# Fitting a nanobody to a putative flagellar protein

The target was a putative flagellar protein from Rhodobacterales. Its binding site lay on helices, where hydrophobic side chains sat among charged and polar ones.

Target sequence: MNSFAQAQRAYAPTQAPIKTARSTEYEVIARISHRMKRAMQQDDFPALAEALHENNKLWTTLAIDVGNPDNLLPDELRARIVYLADFTRQHSHKVMRKTETAVPLLEINAAILKGLKHEVSGK

Starting nanobody: QVQLVESGGGLVQAGDSLRLSCAASGRTLDDLVMAWFRQAPGKEREFVAAIRWSDGTTYYADSVRGRFTISKDNAKNTVNLRMNSLKSEDTAIYYCAAFFVDFDDDPREATSYLYWGQGTQVTVSS

The two are predicted to dock like this:
Amino acid sequence: MNSFAQAQRAYAPTQAPIKTARSTEYEVIARISHRMKRAMQQDDFPALAEALHENNKLWTTLAIDVGNPDNLLPDELRARIVYLADFTRQHSHKVMRKTETAVPLLEINAAILKGLKHEVSGK
Amino acid sequence: QVQLVESGGGLVQAGDSLRLSCAASGRTLDDLVMAWFRQAPGKEREFVAAIRWSDGTTYYADSVRGRFTISKDNAKNTVNLRMNSLKSEDTAIYYCAAFFVDFDDDPREATSYLYWGQGTQVTVSS
Repeated sequence: MNSFAQAQRAYAPTQAPIKTARSTEYEVIARISHRMKRAMQQDDFPALAEALHENNKLWTTLAIDVGNPDNLLPDELRARIVYLADFTRQHSHKVMRKTETAVPLLEINAAILKGLKHEVSGK
Repeated sequence: QVQLVESGGGLVQAGDSLRLSCAASGRTLDDLVMAWFRQAPGKEREFVAAIRWSDGTTYYADSVRGRFTISKDNAKNTVNLRMNSLKSEDTAIYYCAAFFVDFDDDPREATSYLYWGQGTQVTVSS
């Protein structure tokens, strides 16, 4: 443990131990997205169903997180995330019924990945 | 939500040149990799060329290197394929395709691509 980490710990004693790392969210979204894409393009329906379930869990977690009063994101962005989580759940049902492709879900995840890159990099 | 429409196909003689265009719409293209693939009768779809929109990086199949040139036109939102020194083996349906660069997939693999156009026929006679 370096002196910088010790100083930070000394001056920030109260933060709750649960934290959300943006780079971790990026990695999870990217991994799930690749699984959906691969399963869809290989016509592997069992793999696609598993990836859709993982994507729904991800979006449910995001929606719960923005519903937390301690979440500091702007209200407009929080509402957009809730909307996208609902869309994702509904669209996943259509994919499971084989009436739609997973492409719109991948488009949503690509947009989120782009936004996370800008937030992390400051660009 | 990206829509791709190819044009410029036709019948030409061996040795001729032809230019294909792919008009892209639906969103900003700066986060896309766009490509041309082709499929001859009885064969699998094969990679021809790709371009990353953001920086213009290009990729070519060995079979077309030196003869074909892929380029982009920001003003028209098009990707173009100039095909020189055409051979009978270049006869195929040519497809425009795109994927999001953020997924960091391989531009040479058809499975990387989410969006596909309807295709345009190129026929090169003896």

Numbering is sequential along each chain and follows no antibody scheme. One side of the target's site ran from S33 to Q41, and the other from V103 to K117. The nanobody met both mainly through its CDR3 loop. All structures and binding outcomes here were predicted by modelling, not measured.

## The first half of CDR3

With F100W, the binder likely ranked far below the starting design. Its F100 had rested against target E107 and A110, whereas the tryptophan variant could not be placed reliably. The larger double ring may have been too bulky so close to the helix.

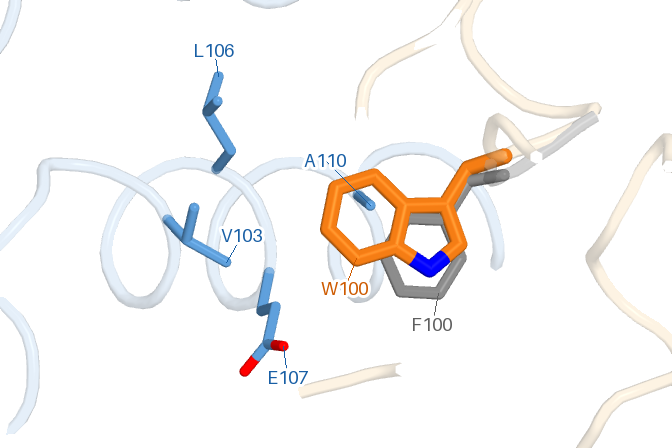
F100W beside target V103, L106, E107 and A110, with the old side chain in gray, the new one in orange and target residues in blue. These views use one predicted model apiece and draw its polar contacts as dashes; the text counts only contacts that most of the models share.

Against the starting design, the D102E variant won on predicted affinity and was carried forward. Binder D102 had formed a salt bridge with target K117. Glutamate instead lay against target L113 and K114 and made a backbone hydrogen bond with Y26. Its extra methylene perhaps allowed a snugger fit, outweighing the loss of both the bridge and binder L114's contact with target K37.

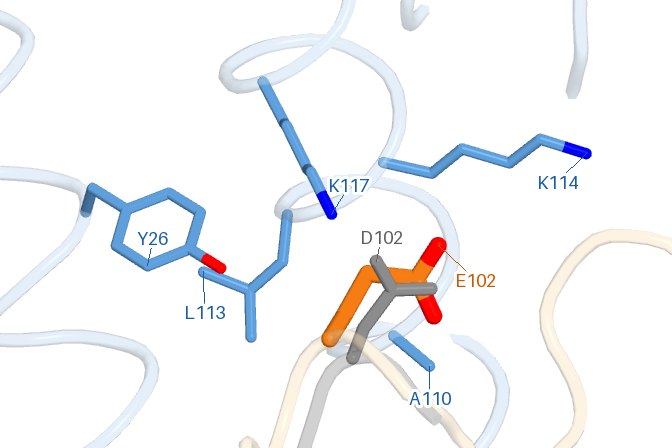
D102E with target Y26, L113, K114 and K117.

What F100L, F103L and L114I did together, basically, was boost predicted binding, and all three were kept. Binder L100 retained the contacts with target E107 and A110. Binder L103 held on to target L106, A110 and a backbone hydrogen bond with H34, but covered less surface than phenylalanine had. Binder position 114 shifted from target L106 to K37, and binder E102 picked up target A110. Aliphatic side chains may have fitted these helices more comfortably, though no single substitution could take the credit.

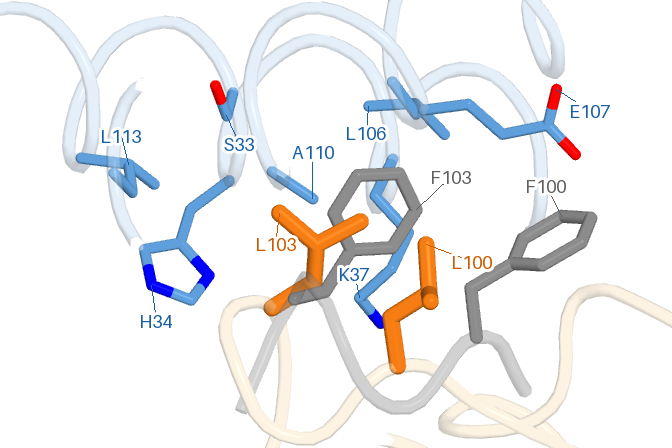
F103L and F100L among target H34, L106, E107 and A110.

With L100T, the binder was expected to rank far below the best design so far. Leucine had leaned on target E107 and A110, while threonine only grazed A110. It was probably too short and polar to cover that patch.

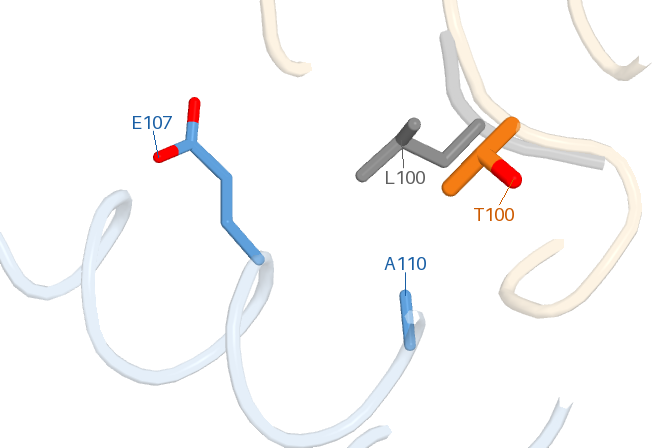
L100T opposite target E107 and A110.

## Across the loop and both sides of the site

The variant combining L103S, D104N and Y113H lost heavily on predicted affinity. Previously, binder L103 had contacted target L106 and A110, binder D104 had paired with target K37, and binder Y113 had made a backbone hydrogen bond with target Q41. No dependable arrangement emerged for the variant. Removing hydrophobic surface and a charge at once could explain this, but the effects could not be separated.

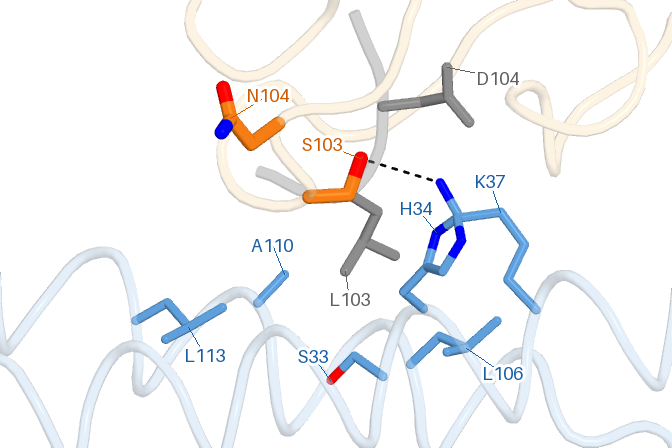
L103S and D104N near target H34, K37, L106 and A110.

Together, R27K, T111S and I114F sharply reduced modelled binding. Binder R27, in CDR1, had only brushed target E107. Binder T111 had formed backbone hydrogen bonds with target K37 and Q41, and binder I114 had rested on that same lysine. The variant's placement was uncertain, so crowding by phenylalanine was only one possible cause.

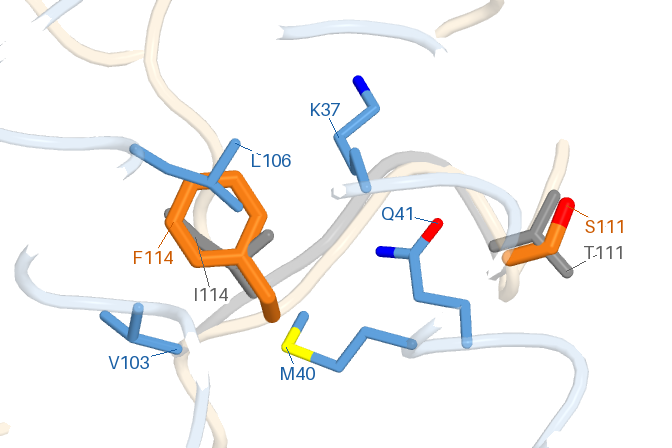
I114F and T111S with target K37, M40, Q41 and L106.

With L100I, the binder likely ranked alongside the best design so far, and leucine stayed. Isoleucine reached the same target residues, E107 and A110, although binder Y115 lost its packing against E107. Position 100 apparently tolerated either branching pattern in a hydrophobic side chain of this size.

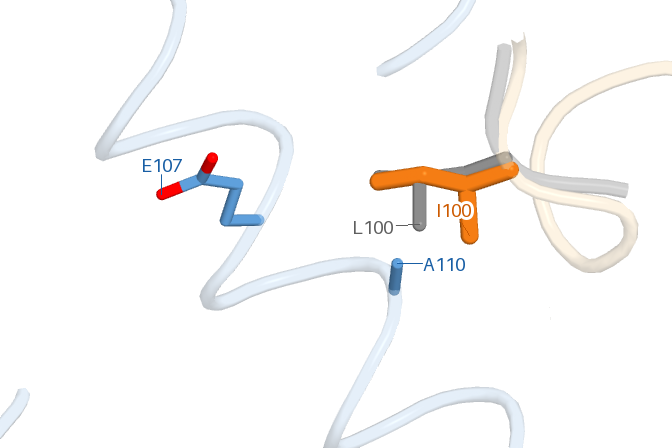
L100I opposite target E107 and A110.

Against the best design so far, the I114P variant lost by a wide margin on computed affinity. Isoleucine had lain against target K37, whose long hydrocarbon stem offers nonpolar surface. The proline variant had no convincing binding geometry, perhaps because proline shortened the side chain's reach and constrained the backbone.

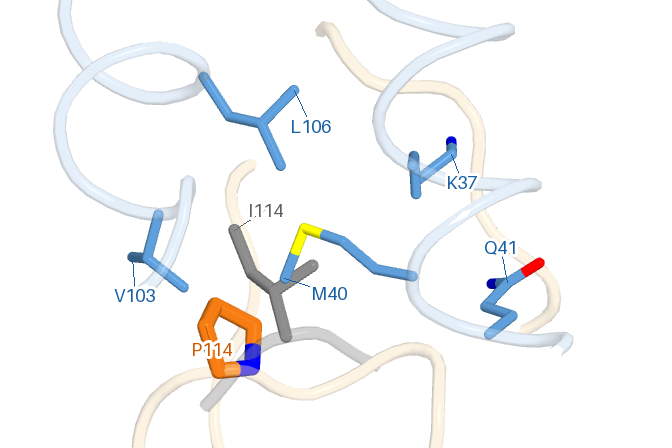
I114P near target K37, M40 and L106.

What L103R did was cut predicted binding steeply. Leucine had sat against target L106 and A110, but the arginine variant could not be positioned with confidence. A long, positive side chain plausibly suited neither this hydrophobic patch nor the nearby target K37.

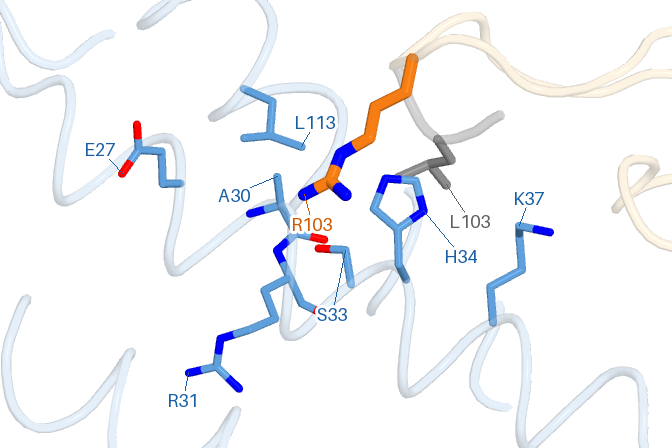
L103R, laid onto the earlier design's pose, with target S33, H34, K37 and L113.

## The far end of CDR3

With Y115R, the binder likely fell far below the best design so far. Tyrosine had contacted target V103 and E107 and hydrogen-bonded to the latter. Arginine kept the V103 contact and formed a salt bridge with E107, while binder D31 gained another with target K114. These contacts did not readily explain the drop, though the aromatic ring may have supplied a fit that charge pairs could not replace.

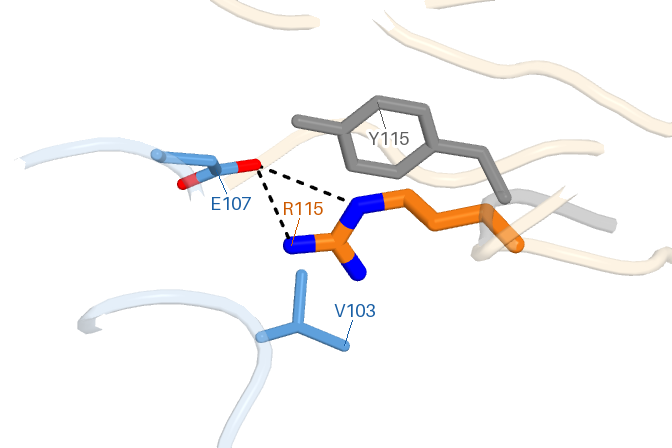
Y115R beside target V103 and E107.

The S112L variant lost badly to the best design so far on modelled affinity. Serine had made only glancing contact with target K37, yet the leucine variant yielded no trustworthy complex. A residue with little contact may still occupy a tight space or help shape its loop.

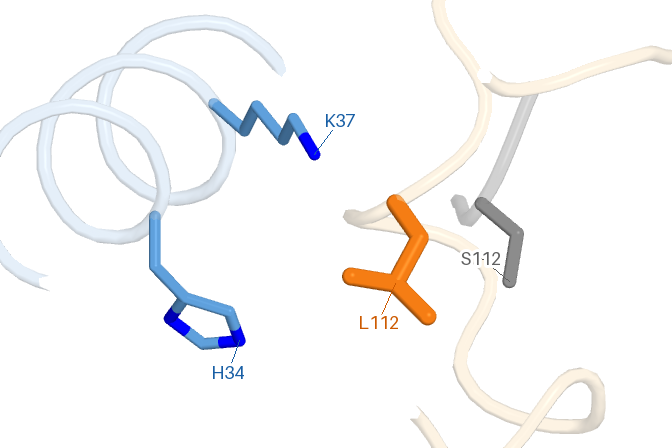
S112L near target H34 and K37.

## The charged borders and the patch between them

What D104P did, basically, was boost predicted binding, making this the best design so far. Binder position 104 exchanged a salt bridge with target K37 for a backbone hydrogen bond with H34. Binder D105 gained a salt bridge with target R38, binder D31 gained one with target K114, and binder L103 reached target S33. Binder T111 lost its backbone hydrogen bond with target Q41. Proline may have stiffened the loop in a shape that presented its neighbours well.

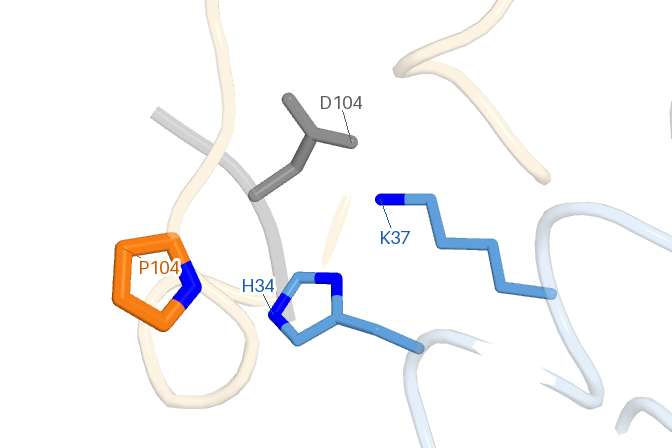
D104P beside target H34 and K37.

With Y115D, the binder likely ranked below the best design so far. Aspartate gave up tyrosine's contact with target V103 and hydrogen bond with E107, and put a negative charge beside that glutamate. Binder I114 also lost target L106. New contacts from binder Q1 and D31 apparently could not offset the lost packing and probable repulsion.

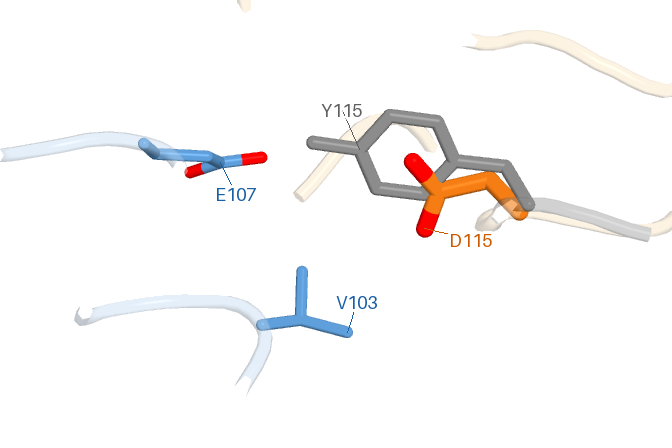
Y115D beside target V103 and E107.

Against the best design so far, the L103E variant lost on predicted affinity. Both side chains touched target S33 and L106, so the contacts alone did not account for it. One likely cost was pulling a charged group partly out of water to sit against a hydrophobic residue.

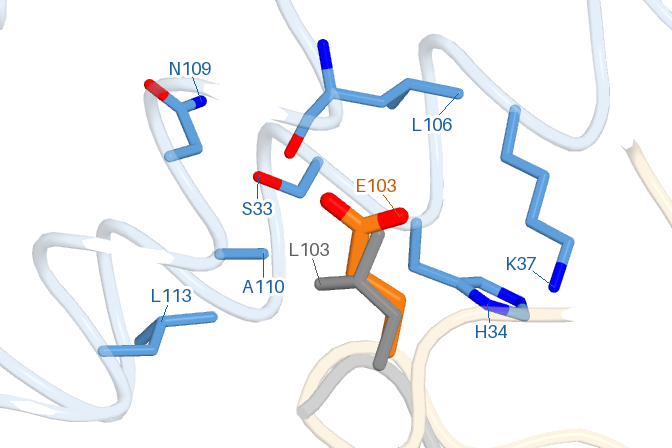
L103E among target S33, K37, L106 and A110.

The combined effect of D105E, S112G and I114V was to reduce computed binding greatly. Binder E105 preserved the salt bridges with target K37 and R38. However, binder G112 lost a backbone hydrogen bond with target K37, and binder V114 touched only that lysine, where isoleucine had by then also reached target M40 and L106. Binder L100 and L103 gained contacts with target L106 and K37, respectively. Trimming two side chains may have loosened the interface, but none of these substitutions was tested alone.

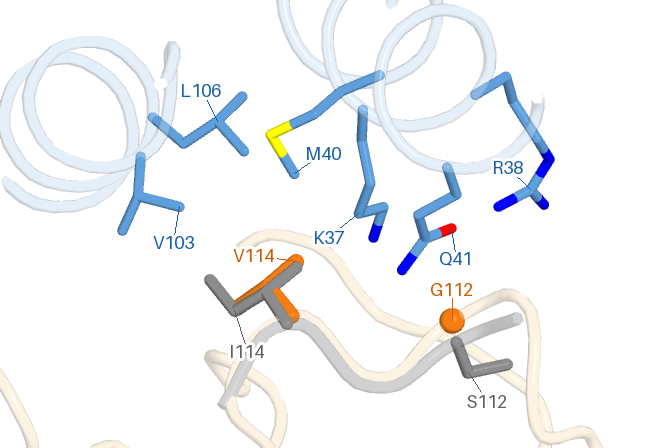
I114V and S112G with target K37, M40, Q41 and L106.

## The whole interface

The best design overall carried F100L, D102E, F103L, D104P and L114I. It was predicted to bind far better than the start, with moderate confidence in its modelled interface.

Final nanobody: QVQLVESGGGLVQAGDSLRLSCAASGRTLDDLVMAWFRQAPGKEREFVAAIRWSDGTTYYADSVRGRFTISKDNAKNTVNLRMNSLKSEDTAIYYCAAFLVELPDDPREATSYIYWGQGTQVTVSS

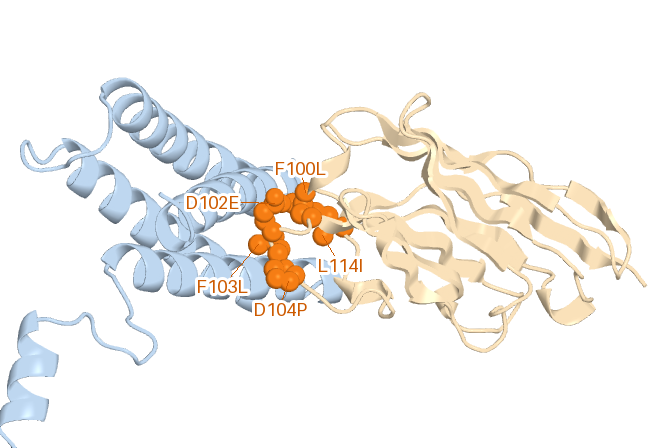
The final complex, with the target in pale blue, the binder in pale orange and side chains that differ from the start as orange spheres.

The predictions favored medium-sized hydrophobic side chains at the centre of the interface. That meant leucine or isoleucine at binder position 100 against target E107 and A110, leucine at binder 103 against target S33 and L106, and isoleucine at binder 114 against target K37, M40 and L106.

Around that centre, they favored a binder with glutamate at 102, proline at 104, serine at 112 and tyrosine at 115, with its acidic D31 and D105 facing the target's basic residues. They argued against tryptophan or threonine at binder position 100, either charge at 103 or 115, a bulky side chain at 112 and proline at 114.